# Mutating a minibinder against a Peptococcaceae outer spore coat protein

The target is the outer spore coat protein from Peptococcaceae.

Target sequence: MGDMVQNQNRDMWGSKGPYREIITKAVCGSVSKNFVYTKFIKIQEKRIPTKVLGTSIHKFELQPAVMETIDHNQTGVLIRGSFEVNIWYSFDQGNFTDVIREPVKLAEVIPQDDFEGHVSKEFSVQVMLIKSPQCKSAALQSGNTVRIEIELGVYVEVLGETKLRVFVYQDSDEDES

Starting binder: MNKILESVKDIPGVTLERKQKGDKIKMKLRKNGKIIYRISFTEETENALEQEIIEFILEKVKQ

Backbone model:
Amino acid sequence: MGDMVQNQNRDMWGSKGPYREIITKAVCGSVSKNFVYTKFIKIQEKRIPTKVLGTSIHKFELQPAVMETIDHNQTGVLIRGSFEVNIWYSFDQGNFTDVIREPVKLAEVIPQDDFEGHVSKEFSVQVMLIKSPQCKSAALQSGNTVRIEIELGVYVEVLGETKLRVFVYQDSDEDES
Amino acid sequence: MNKILESVKDIPGVTLERKQKGDKIKMKLRKNGKIIYRISFTEETENALEQEIIEFILEKVKQ
């Protein structure tokens, strides 16, 4: 009864059949983030804008992301990309319309501490859009300036090396079906 | 078939002409032979804001 013998037995993993260790990449950290940008875009000074008629976003690109050292003691993921904002507007007492195209650079830092999970040894970072860039609002301000708000959302996964122990079964091809 | 051009097809006395000039799309809105509005945007805007452009044009026609 009290024999404390851990050695006589088989531990669950070693004595029930063959186990294999596999090394794989697995998600070891993840986070969802929503970003809102405010931009001020100037229209040509010779025009007197009257109304913003609509906006759209084009040419969205994200650069590959990696886990980086951002500061002396801080690491995180730098999200970089670009897109073009198109603003359709009327001017000169509403008699004319035109479009201005403004390139916008995206650069955001997600600190490692914001990730859920345990980020230990990183192999790669995957960034996925969960909300494509959209103009939430656009309005004229003081003459020739348009104030716009742009929103996008990302889901970021950090993949790391993970060792799993799996039980291997070997069955006949004729089974039981 | 361009849905913006089609939006005025059945309105008597109203025509809409589309021309591409460089990277801009220019449209002329006529009512009873007279140009009542000139509209300028890009092909990207035309595609992305199709309904907004239609509504803008129909509002101008009513005036």

All structures and outcomes here are computed predictions, not laboratory measurements.

## S40D and F41M

Both positions lie in the binder's third strand. The backbone of S40 hydrogen-bonds to target T97, and F41 rests against target W88. With both mutations, predicted affinity falls sharply.

M41 still reaches W88, but D40 loses the hydrogen bond, and salt bridges from binder D23 and K24 to target R101 and D98 disappear. Aspartate may be repelled by D98, although the pair cannot be separated. The starting design remains the parent for further mutants.

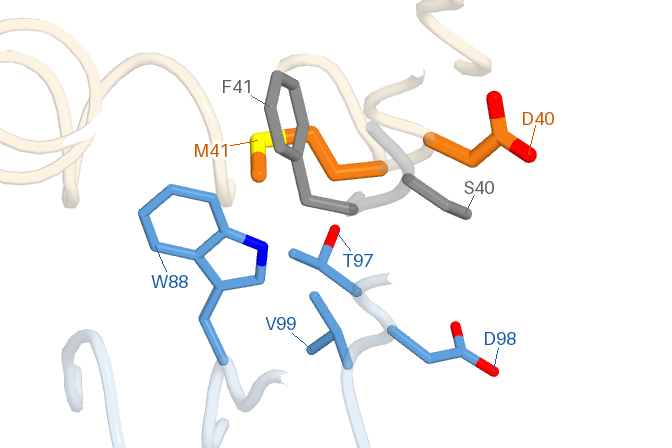
S40D and F41M near target W88, T97, D98 and V99, with old side chains gray, new ones orange and target residues blue. In every panel, a dashed line is a polar contact in that particular model; only those that persist from model to model count as bonds in the text.

## L49T

L49, in the binder's second helix, lies against target G54, T55 and W88. Threonine here is predicted to impair binding severely.

The mutant has no reliable placement on the target. A shorter, more polar side chain probably covers this patch poorly, and the parent keeps leucine.

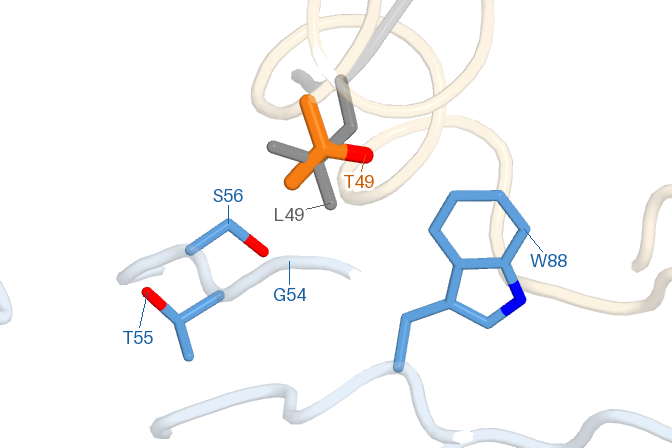
L49T beside target G54, T55, S56 and W88.

## T45W

One helical turn earlier, binder T45 touches target W88 and V99. With tryptophan, predicted affinity is much lower.

No dependable complex emerges, plausibly because the indole is too bulky for this space. The mutation is dropped.

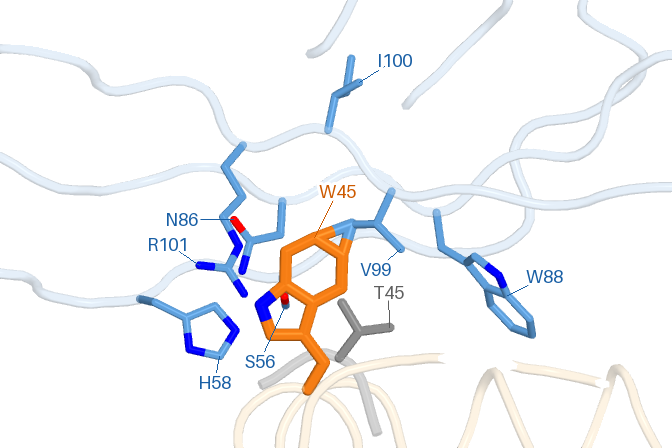
T45W among target S56, H58, N86, W88, V99, I100 and R101.

## S40K and L49H

This mutant changes the binder serine bonded to target T97 and the leucine covering target G54, T55 and W88. Predicted affinity drops steeply.

The binder's position becomes uncertain. Polar histidine may be a poor substitute for leucine, but lysine could also contribute. Neither is kept.

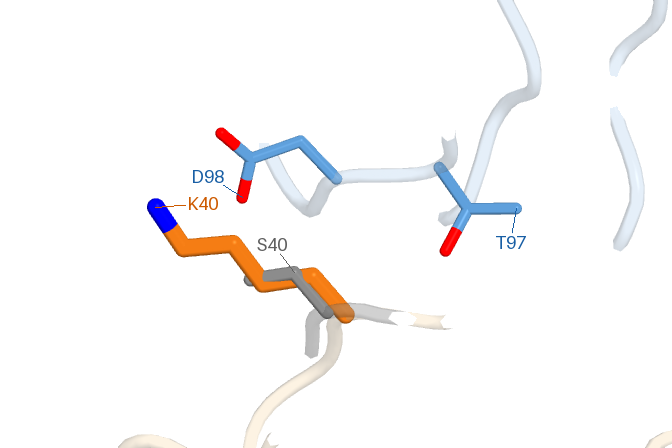
S40K near target T97 and D98.

## Q51D and F56I

In the binder's second helix, Q51 makes no lasting target contact, while F56 lies against target L53, W88 and T97. The pair is predicted to impair binding.

D51 also stays clear of the target. I56 retains L53 and W88 but loses T97, and new backbone bonds from binder R38 to target N95 and T97 do not compensate. Losing the ring's reach is one possible cause; aspartate's poor fit in helices is another. The parent stands.

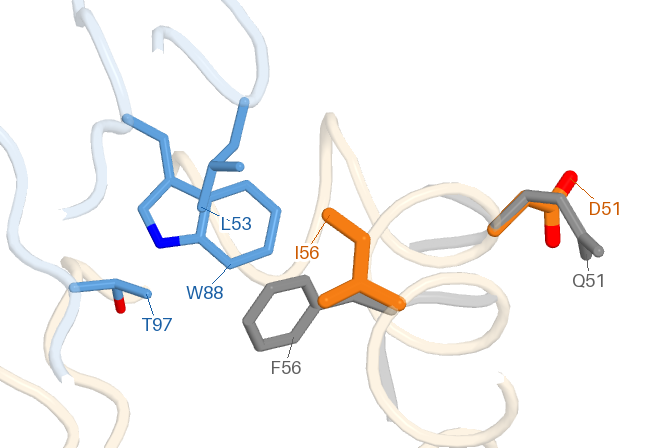
F56I and Q51D, with target L53, W88 and T97.

## R38Y and T45A

R38, in the binder's third strand, only grazes target N95, F96 and T97; binder T45 contacts target W88 and V99. Predicted affinity is far lower for the double mutant.

It cannot be placed with confidence. Alanine may leave a gap beside W88, though tyrosine's effect is unknown. Both are discarded.

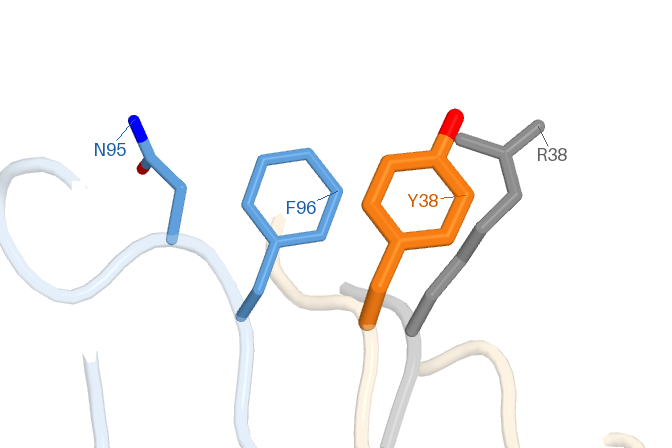
R38Y beside target N95 and F96.

## K24P and L49I

K24, in the binder's second strand, forms a salt bridge with target D98, and binder L49 covers target G54, T55 and W88. These mutations are predicted to impair binding greatly.

The binding geometry is unresolved. Proline removes the charge and can disrupt a strand, while isoleucine branches closer to the backbone than leucine. Either could be responsible, and the parent is unchanged.

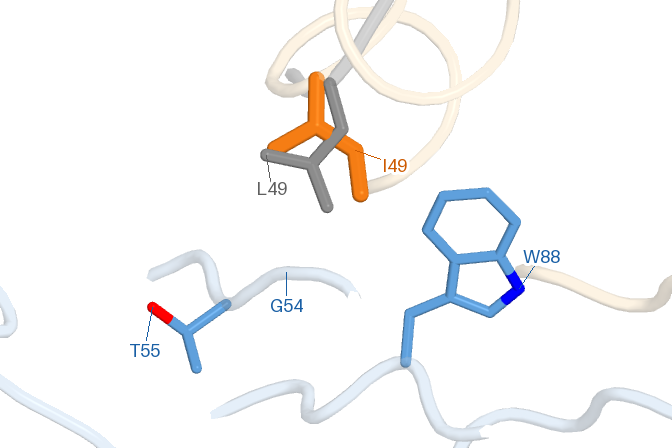
L49I near target G54, T55 and W88.

## T45M

Methionine replaces the binder threonine that touches target W88 and V99. Predicted affinity falls by a wide margin.

M45 keeps those neighbors and adds target T55, N86 and I87, but binder L49 loses W88. The long side chain may displace a more useful contact, so touching more of the target need not help. Threonine stays.

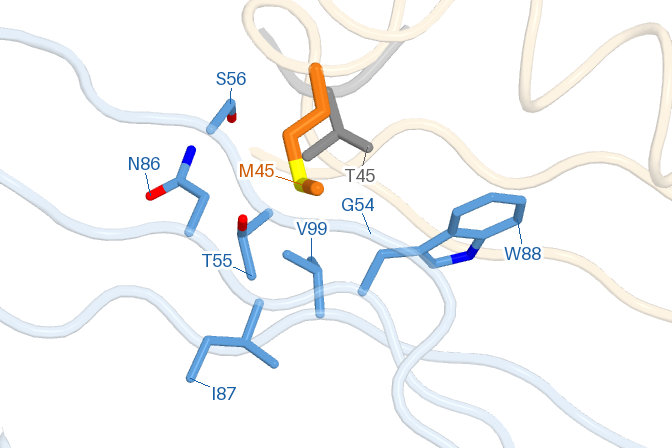
M45, from T45M, among target G54, T55, S56, N86, I87, W88 and V99.

## S40A

Binder S40, whose backbone bonds to target T97, is trimmed to alanine. Predicted affinity is lower.

A40 keeps that bond, adds one to the T97 backbone and touches target D98, so the contacts do not explain the decline. The serine hydroxyl may matter, and the parent retains it.

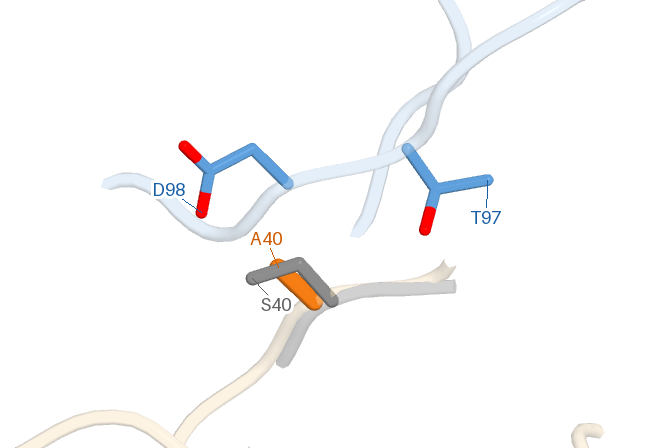
S40A next to target T97 and D98.

## F41A

This mutation removes the ring that binder F41 sets against target W88. It is predicted to improve binding.

A41 only brushes target W88 and V99. The ring is evidently dispensable in the model, but the contacts leave the gain unexplained. This mutant becomes the parent.

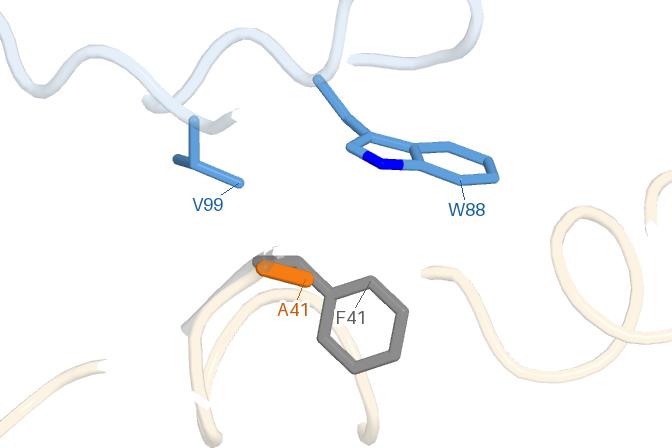
F41A near target W88 and V99.

## T45V

Valine swaps a methyl for the hydroxyl of binder T45, which contacts target W88 and V99. Predicted affinity rises.

V45 holds both contacts and adds target N86. It probably suits these greasy neighbors while preserving threonine's compact, branched shape, which tryptophan, methionine and alanine lack. The new parent carries F41A and T45V.

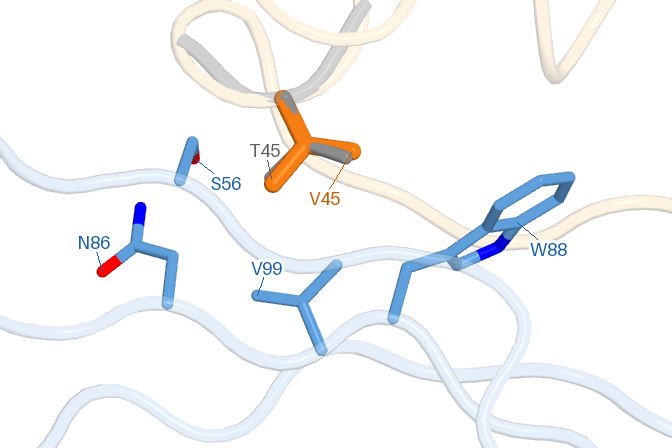
T45V among target S56, N86, W88 and V99.

## K24R and Y37Q

Binder K24 pairs with target D98. Y37, in the binder's third strand, hydrogen-bonds to the backbone of target G94 and leans on N95 and T97. Predicted affinity is higher with both mutations.

R24 keeps the salt bridge and bonds to the target's V99 backbone, despite approaching positively charged R101. Q37 bonds to the backbones of G94 and N95. Binder R38 and S40 gain backbone-to-backbone bonds with T97, and R38 meets target F96. Closer strand pairing may explain the gain, though neither mutation can be credited alone. Both join the parent.

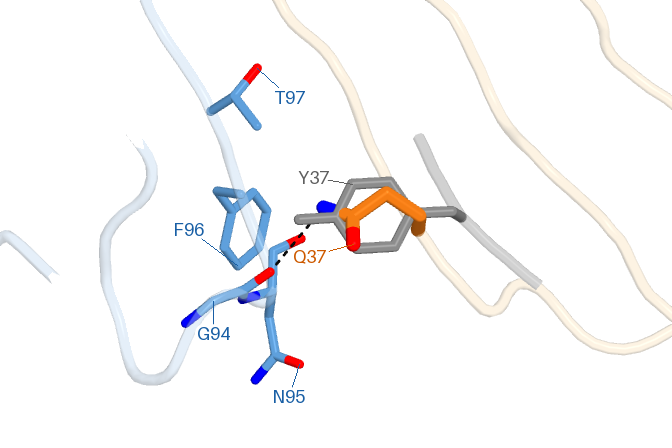
Y37Q alongside target G94, N95, F96 and T97.

## A41F

Binder A41, only lightly touching target W88 and V99, reverts to phenylalanine. Predicted affinity is essentially unchanged.

The ring regains W88, but binder R38 loses its backbone bond to target T97, and S40 loses target D98. These shifts may cancel out. Alanine's earlier advantage seems to depend on the surrounding sequence, and the parent keeps it.

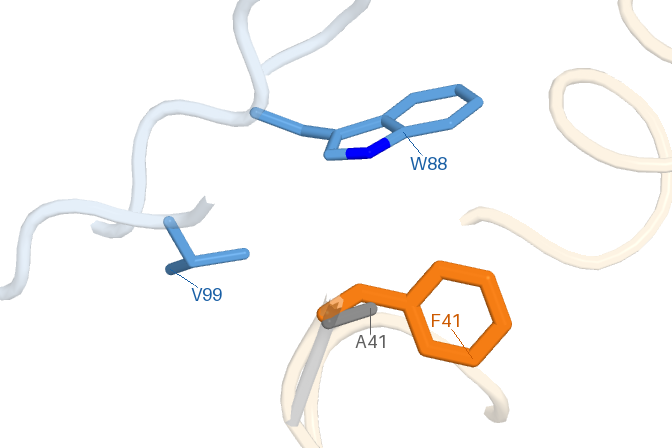
A41F beside target W88 and V99.

## I39V

In this parent, I39 of the third strand makes only glancing contact with target W88 and T97. Shortening it to valine leaves predicted affinity about level.

V39 touches them just as lightly, suggesting that the extra carbon contributes little. Isoleucine is retained.

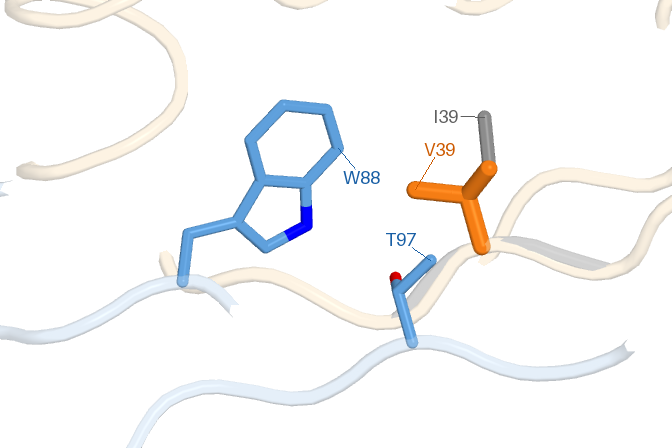
I39V near target W88 and T97.

## V45I

Binder V45, nestled against target N86, W88 and V99, is lengthened to isoleucine. Predicted binding hardly changes.

I45 meets the same residues. The site appears to accept either of these nonpolar side chains branched at the beta carbon. Valine remains in the parent.

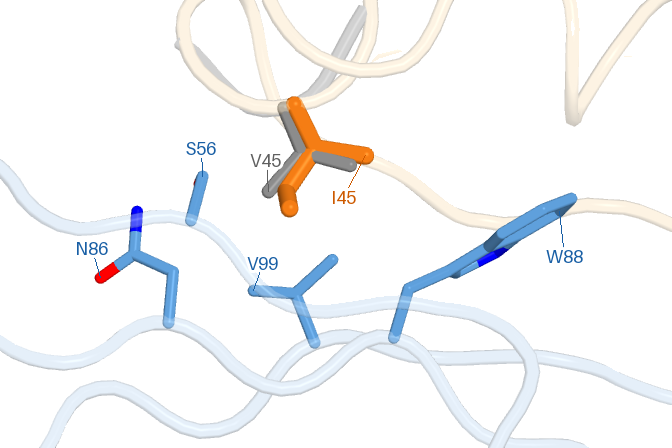
V45I among target S56, N86, W88 and V99.

## R24G and Q37E

Binder R24 engages target D98 and the V99 backbone, while binder Q37 bonds to the backbones of target G94 and N95. Changing both is predicted to impair binding heavily.

The binder adopts a different position. G24 has no persistent target contact, and E37 bonds to target T38, near the like charge of target E149. Polar anchors at both sites have probably been lost, but their shares are unknown. Neither mutation is kept.

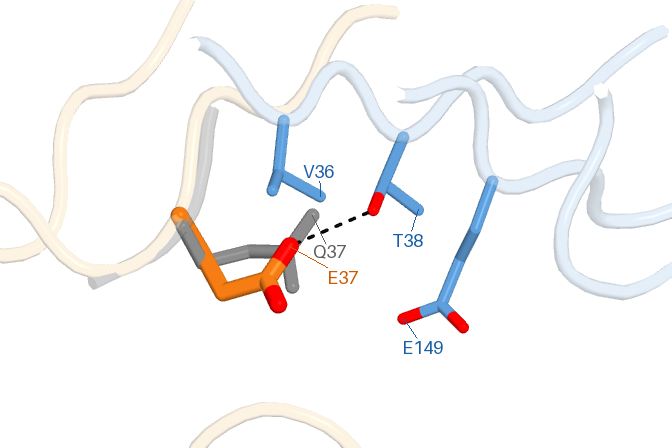
Q37E near target V36, T38 and E149, with the old binder superimposed on the new pose.

## I39W

Tryptophan replaces binder I39, which skims target W88 and T97. Predicted affinity falls a long way.

W39 presses against T97, and binder R38 loses its backbone bond to that residue. The bulky ring may push the paired strands apart, which would fit the tolerance of smaller valine. The parent is retained.

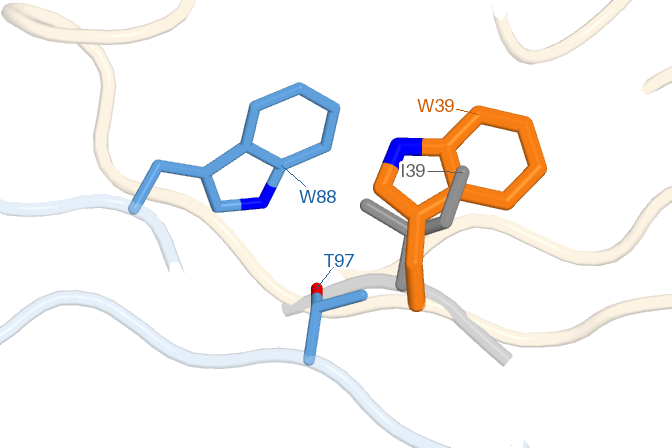
I39W beside target W88 and T97.

## The final design and the target's preferences

The best design carries K24R, Y37Q, F41A and T45V. Its interface is modelled with confidence, and its predicted affinity is far higher than that of the starting binder.

Final binder: MNKILESVKDIPGVTLERKQKGDRIKMKLRKNGKIIQRISATEEVENALEQEIIEFILEKVKQ

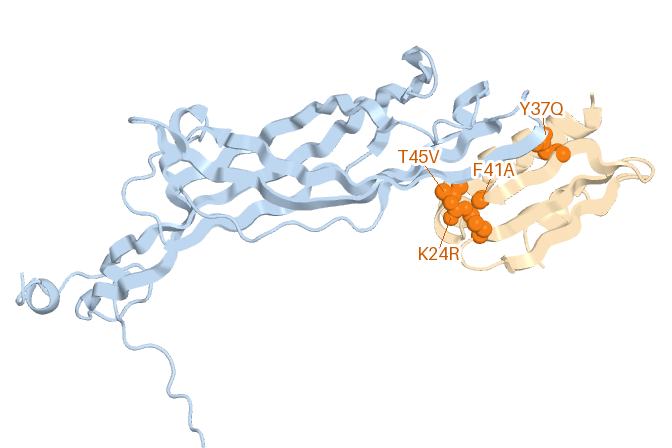
The final complex, with the target pale blue, the binder pale orange and side chains that differ from the start as orange spheres.

The predictions favor a well-fitted nonpolar surface around target W88, supplied by binder positions 45, 49, 53 and 56. Valine or isoleucine suits position 45, whereas methionine and tryptophan fare badly. Leucine is favored at 49, where every mutant with a replacement has much lower predicted affinity. I53 is untested, and the case for F56 rests on a double mutant.

Alongside this patch, the models favor backbone pairing of binder R38 and S40 with target T97. Serine is preferred at 40, and isoleucine or valine at 39, where tryptophan should be avoided. Position 41 needs no large side chain.

Polar contacts complete the predicted interface: a positive residue at binder position 24 faces target D98, binder D23 and E44 pair with target R101, and binder Q37 bonds to the backbones of target G94 and N95. Arginine at 24 and glutamine at 37 are supported as a pair. The predictions argue against giving up these anchors, or adding bulk that gains contacts at the expense of the strand pairing or L49's hold on W88.